Substitutions in a minibinder against a Bacteroidales O-methyltransferase

Target, an O-methyltransferase from Bacteroidales: MARPHRVLELGTFSGYSALCLAEGLASEADEVHTVEIDDEAEPFIRGWFDRSPLGKRIRLHIGDAFDVVPQISTEPWDMVYIDANKRHYVGYLDMILPLMSPGGYIIADNTLWSGKVADDEALRHDPQARGVAEFNERVARDPRLETVILPLRDGLSLIRVVPA

Starting minibinder: GKRRILRKLKKILRLLENSDDEEALKEARELLDEAAKEIEEEYDKAESEKDFAKIKALKKIYVIYFIMYLDKKNN

A model of the two together, with the target as the first chain:
Amino acid sequence: MARPHRVLELGTFSGYSALCLAEGLASEADEVHTVEIDDEAEPFIRGWFDRSPLGKRIRLHIGDAFDVVPQISTEPWDMVYIDANKRHYVGYLDMILPLMSPGGYIIADNTLWSGKVADDEALRHDPQARGVAEFNERVARDPRLETVILPLRDGLSLIRVVPA
Amino acid sequence: GKRRILRKLKKILRLLENSDDEEALKEARELLDEAAKEIEEEYDKAESEKDFAKIKALKKIYVIYFIMYLDKKNN
Repeated sequence: MARPHRVLELGTFSGYSALCLAEGLASEADEVHTVEIDDEAEPFIRGWFDRSPLGKRIRLHIGDAFDVVPQISTEPWDMVYIDANKRHYVGYLDMILPLMSPGGYIIADNTLWSGKVADDEALRHDPQARGVAEFNERVARDPRLETVILPLRDGLSLIRVVPA
Repeated sequence: GKRRILRKLKKILRLLENSDDEEALKEARELLDEAAKEIEEEYDKAESEKDFAKIKALKKIYVIYFIMYLDKKNN
């Protein structure tokens, strides 16, 4: 994939990362859509976007990703960055896969989770560890997906959707 | 720090956009590996929510450029 054209970010946080994703895009027509459930953060996030020329490329959506994403997925996604609640990673995967461009990428952060995904005690008591472990297993089994884990601190999974 | 990482990421982008030759790809990969290490070092030093937000943002740019590198190397 060349530089992505339509990018979706699940989890806006401060909004600074959405501006950086927009800076990475090739064209002024390219867009970053970012979804944040915390409506109290909205004025702060929009303040950042209003003060930057890149803010014009960013579409902020406030709400639950499971409600928002189906409404805004009018065209396929070239890249989806998952940086939200780890207990929902499988749910995000199931929602996003049919919405992806062929050859597009899903990026999931913290997929090694300091080894917790292989730790039976953590899996019993930590819903986030269970969510990531189940996500990793689902991705590994799916013949439509090719996965590379980058050597960053807690694992960063690059998941390519293989064209049919 | 963080400014050095951003400068490195911008150099990676220029290499990937302006050349298809093997030497440029080799240099881009070396810089990507260096940026990854520097990003991890910044996480180790981070003390504030603002620091973590900036480092996470740099990681997201890094990912875009690493994917561009992979696509160029495979084509």

All structures and binding outcomes here are computed predictions, with no experimental measurements behind them.

1. K56Y/K60M, in the binder's third helix, is predicted to weaken binding, so the starting sequence remains the working design. Both lysines form salt bridges with target Asp83, and Lys60 also pairs with Glu9 and hydrogen-bonds to Ser17. The candidate cannot be placed reliably on the target. Leaving those acids without positive partners is a likely cause, though the two substitutions cannot be judged separately.

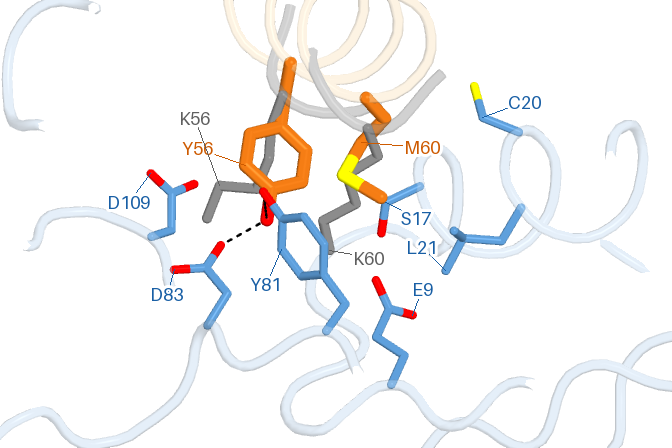
K56Y and K60M near target Glu9, Ser17 and Asp83, with old side chains in gray, new ones in orange and target residues in blue. These views use one predicted model apiece and draw its polar contacts as dashes; a bond that most other predictions lack is treated as absent in the text.

2. L70A, late in the third helix, gives a predicted loss and is dropped. Binder Leu70 only grazes target Leu158, yet with alanine the model finds no dependable binding arrangement. So light a contact does not explain the result.

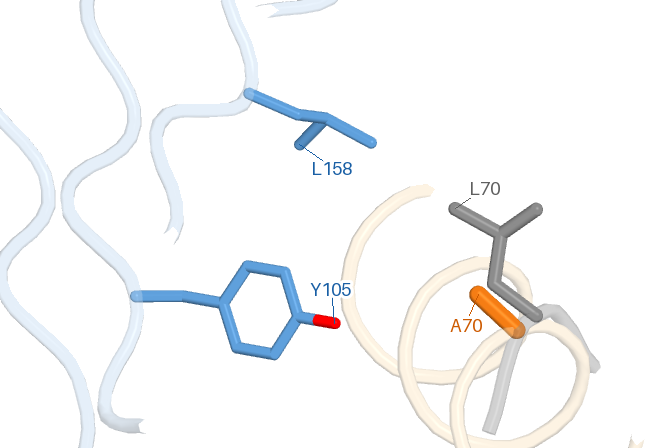
L70A with target Tyr105 and Leu158.

3. V63A is predicted to bind better and becomes the working design. From the middle of the third helix, alanine still meets target Ile107 and Leu156, as valine does. Elsewhere, binder Ile67 gains contact with target Met1, while binder Tyr65 leaves Gly24. A smaller side chain may let the helix settle more comfortably against this hydrophobic surface, and alanine also suits helices better than valine.

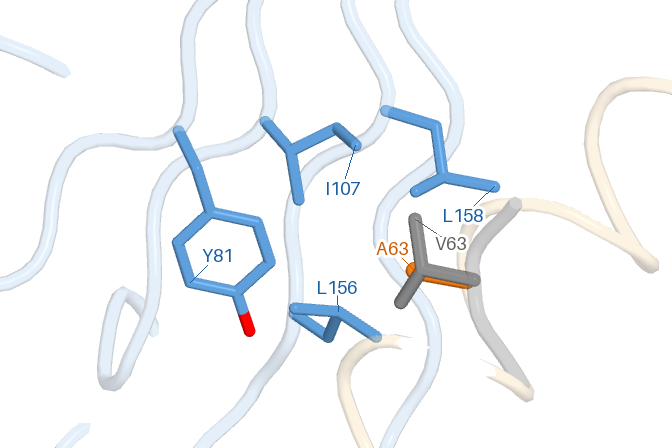
V63A among target Tyr81, Ile107, Leu156 and Leu158.

4. K54Y/I67L scores below the working design and is set aside. Both sites are on the third helix. Binder Lys54 rests against target Tyr16, which the new tyrosine hardly reaches, and binder Ala57 loses Tyr16 too. Leu67 keeps the isoleucine's contacts with target Tyr105, Ile107 and Leu158 but loses Met1. New contacts with target Leu152 and Leu156 apparently fail to compensate, and either substitution could be responsible.

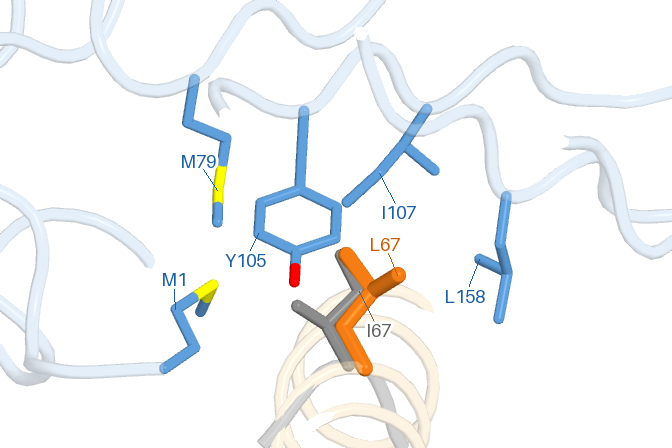
I67L with target Met1, Tyr105, Ile107 and Leu158.

5. K59A is predicted to diminish binding and is not kept. Lys59, on the binder's third helix, forms a salt bridge with target Asp109 while lying against Leu152 and Leu156. Alanine loses the bridge and only brushes the leucines, although binder Lys10 picks up a bridge to target Glu23. The site seems to suit lysine's combination of a long hydrocarbon stem and a charged tip.

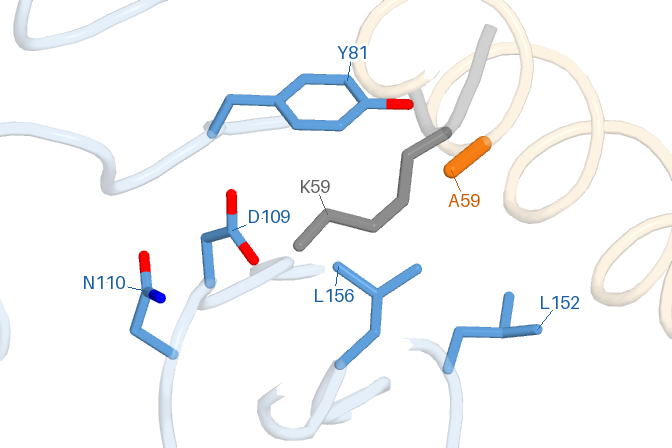
K59A with target Asp109, Leu152 and Leu156.

6. Y43F, in the second helix, brings a predicted gain and joins the working design. Either ring lies against target Arg153, and the only change elsewhere is that binder Lys56 stops packing against target Asp83. The contacts offer no clear explanation. Possibly the tyrosine hydroxyl sheds water on binding without finding a partner in return.

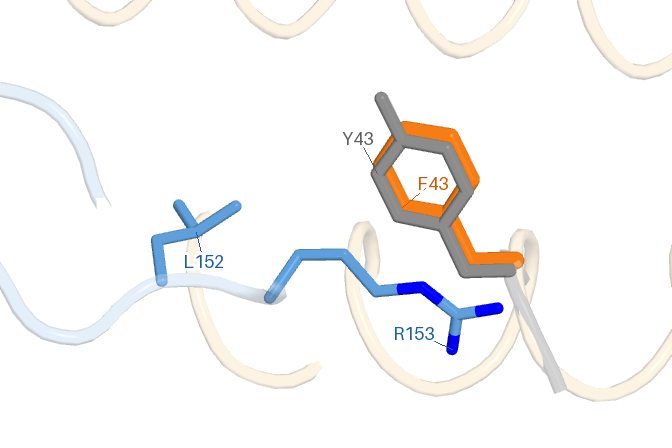
Y43F beside target Leu152 and Arg153.

7. E40K is predicted to bind worse, so Glu40 stays. This second-helix glutamate sits against target Arg153 and hydrogen-bonds to its backbone. Lysine does neither and merely skims Pro151 and Leu152, while binder Ala63 loses target Leu156. A carboxylate can accept a backbone hydrogen bond where lysine cannot, and a positive charge is probably unwelcome beside the arginine.

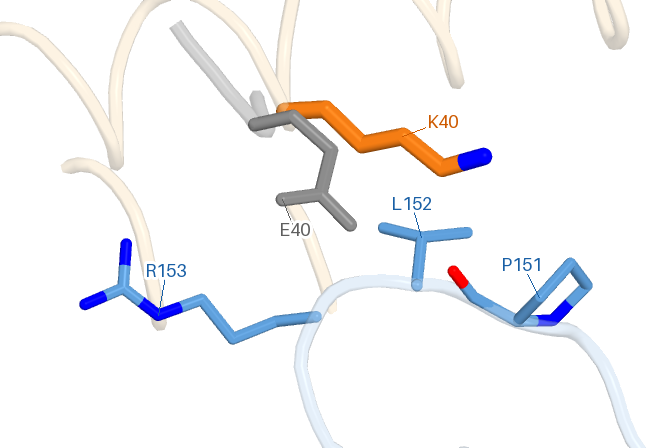
E40K with target Pro151, Leu152 and Arg153.

8. L6R, in the first helix, leaves predicted binding about the same and is not adopted. Leucine scarcely reaches target Glu23, whereas arginine forms a salt bridge with it. Exposed ion pairs compete with water and restrict flexible side chains, which may be why this one brings no clear benefit.

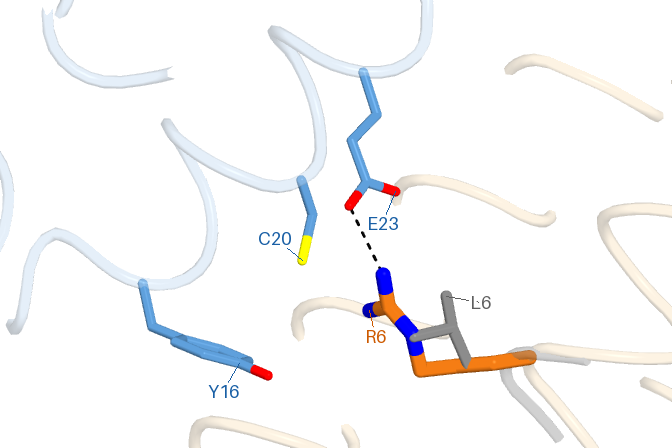
L6R with target Tyr16, Cys20 and Glu23.

9. F43H is predicted to weaken binding, and Phe43 is retained. Histidine stays against target Arg153 and even adds a hydrogen bond to it. However, binder Lys59 loses its packing with target Leu152 and Leu156, even as binder Lys56 regains its packing with Asp83. Since phenylalanine outscores both tyrosine and histidine, this position appears to prefer a nonpolar ring to one that can hydrogen-bond.

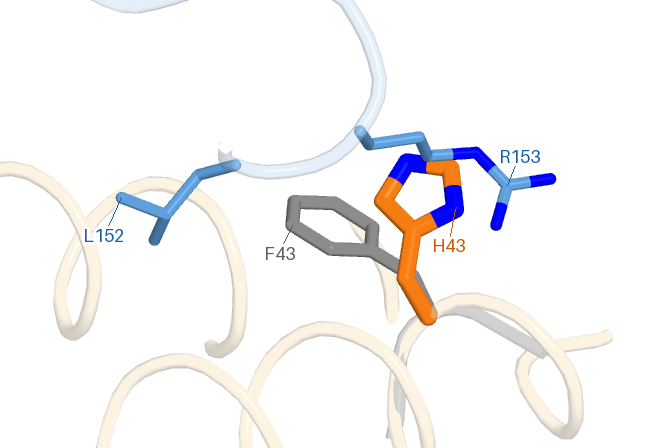
F43H beside target Leu152 and Arg153.

10. I64L scores about level with the working design, which stays as it is. On the third helix, isoleucine contacts target Leu21 and Met79. Leucine keeps Met79 but trades Leu21 for Pro4 and Gly24. This looks like an even exchange within a hydrophobic patch that accepts either shape.

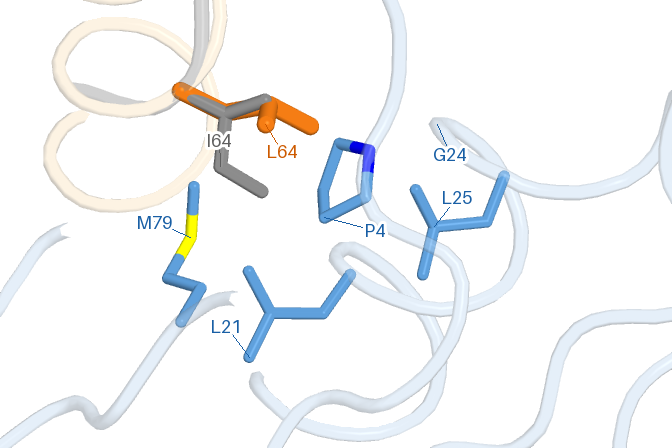
I64L among target Pro4, Leu21, Gly24 and Met79.

11. E40D/I55V/I64M is predicted to strengthen binding, and all three substitutions carry forward. Binder Asp40 keeps the hydrogen bond to the backbone of target Arg153, though it no longer packs against that residue. Position 55, on the third helix, has no consistent target contact before or after. Flexible Met64 reaches target Pro4, Leu21, Gly24 and Met79, combining the partners of isoleucine and leucine, and binder Lys60 gains a backbone hydrogen bond with target Tyr81. Fuller packing at 64 is a plausible reason, but no candidate tests the methionine alone.

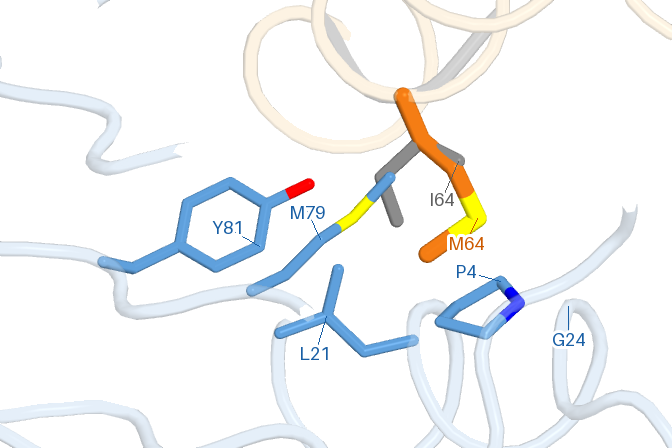
I64M among target Pro4, Leu21, Gly24, Met79 and Tyr81.

12. K10R/I61M scores above the working design and replaces it. On the first helix, Lys10 by now makes only marginal contact with target Glu23, whereas arginine forms a salt bridge to it. On the third, Met61 keeps the isoleucine's contact with target Cys20 and extends to Glu23. Binder Leu13 also comes to rest against target Arg3. The longer side chains may hold this target helix more snugly, but their individual contributions are unknown.

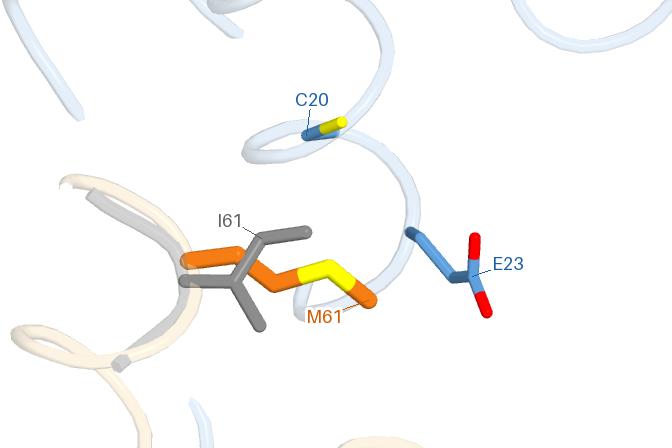
I61M with target Cys20 and Glu23.

13. A57F/I67H/M68L, all in the third helix, produces a large predicted loss and is discarded. No trustworthy complex emerges, so only the old contacts can guide us. Binder Ala57 nestles against target Tyr16, Ser17 and Cys20, where phenylalanine may not fit. Ile67 sits among target Met79, Tyr105, Ile107 and Leu158, a hydrophobic setting likely to disfavor histidine. Met68 lies along target Arg3, which the shorter leucine might miss. Any of these could contribute.

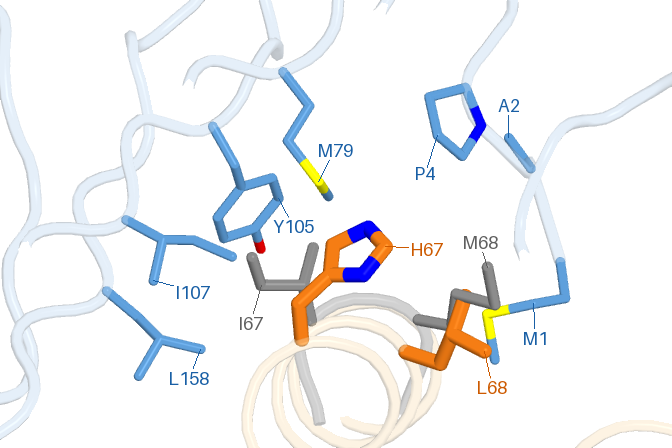
I67H and M68L with target Met1, Met79, Tyr105, Ile107 and Leu158.

14. F66Y makes little difference to predicted binding, so Phe66 remains. Both rings lie against target Leu150 and Leu158 from the third helix. The ring seems to supply what matters here, and the added hydroxyl finds no new partner.

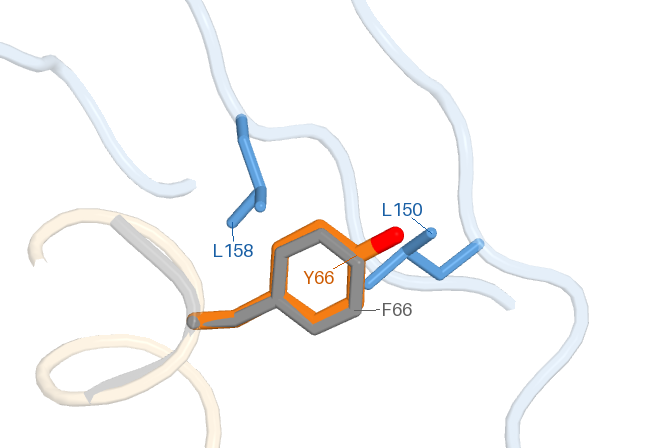
F66Y with target Leu150 and Leu158.

15. L13M/D71K is predicted to bind about as well as the working design and is not taken up. Met13, on the first helix, meets target Arg3 just as leucine does. Near the end of the third helix, Asp71 hydrogen-bonds to target Tyr105 and the backbone of Met1, while lysine simply rests against Ala2 and Tyr105. Those bonds may be dispensable, unless the two substitutions offset each other.

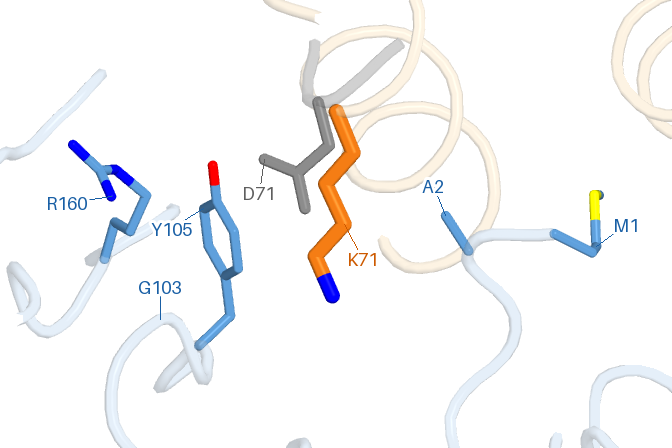
D71K with target Met1, Ala2, Tyr105 and Arg160.

16. Y62F yields no clear predicted gain or loss, and Tyr62 stays. Either third-helix ring contacts target Leu150, Leu152 and Leu156. Removing a hydroxyl does not help here as it does at position 43, which suggests that this leucine patch mainly needs covering.

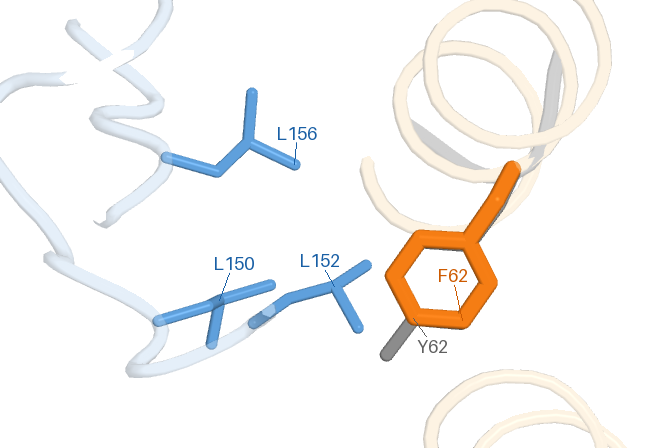
Y62F with target Leu150, Leu152 and Leu156.

17. D71E scores much the same as the working design and is not kept. The longer glutamate preserves the hydrogen bond to target Tyr105 and forms a salt bridge with Arg160, but gives up Met1. Together with the lysine result, this suggests a forgiving position at the edge of the interface.

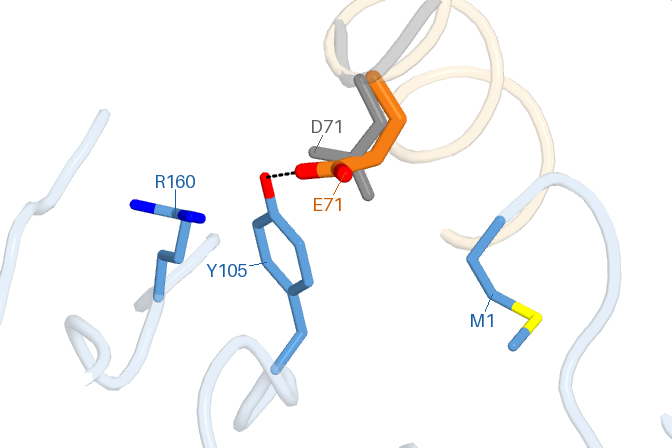
D71E with target Met1, Tyr105 and Arg160.

The best design overall is candidate 12, which carries K10R/E40D/Y43F/I55V/I61M/V63A/I64M. It is predicted to bind far better than the starting design, with a confidently modelled interface.

Final sequence: GKRRILRKLRKILRLLENSDDEEALKEARELLDEAAKEIDEEFDKAESEKDFAKVKALKKMYAMYFIMYLDKKNN

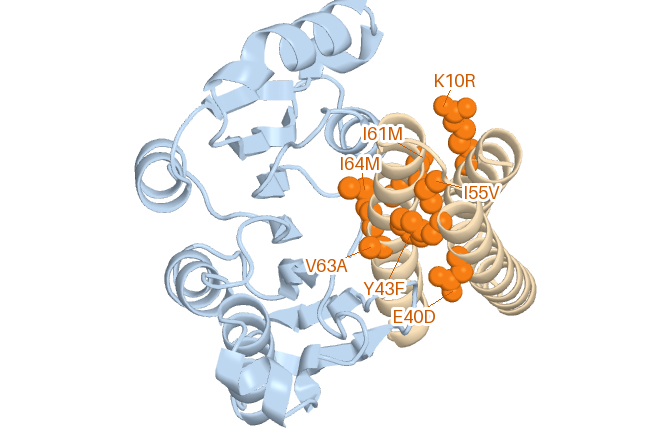
The final complex, with the target in pale blue, the binder in pale orange and side chains that differ from the start as orange spheres.

The predictions favor a binder whose third helix carries most of the interface, pairing positive charges with the target's acids and covering the hydrophobic surface nearby. Binder Lys59 serves target Asp109, while Lys56 and Lys60 serve Asp83, with Lys60 also reaching Glu9. Around them, the preferred design has a small alanine at 63, either phenylalanine or tyrosine at 62 and 66, and Ala57, Ile67 and Leu70 left in place. Methionines at 61 and 64 extend the packing, and Arg10 pairs with target Glu23, though these three have support only in combination with other substitutions.

On the second helix, the predictions favor an acid at 40 and phenylalanine at 43, both facing target Arg153. They argue against lysine at 40, histidine at 43, alanine at 59 or 70, removing the charges at 56 and 60 together, and combining a bulky residue at 57 with a polar one at 67. Extra salt bridges from peripheral positions 6 and 71 offer little predicted benefit.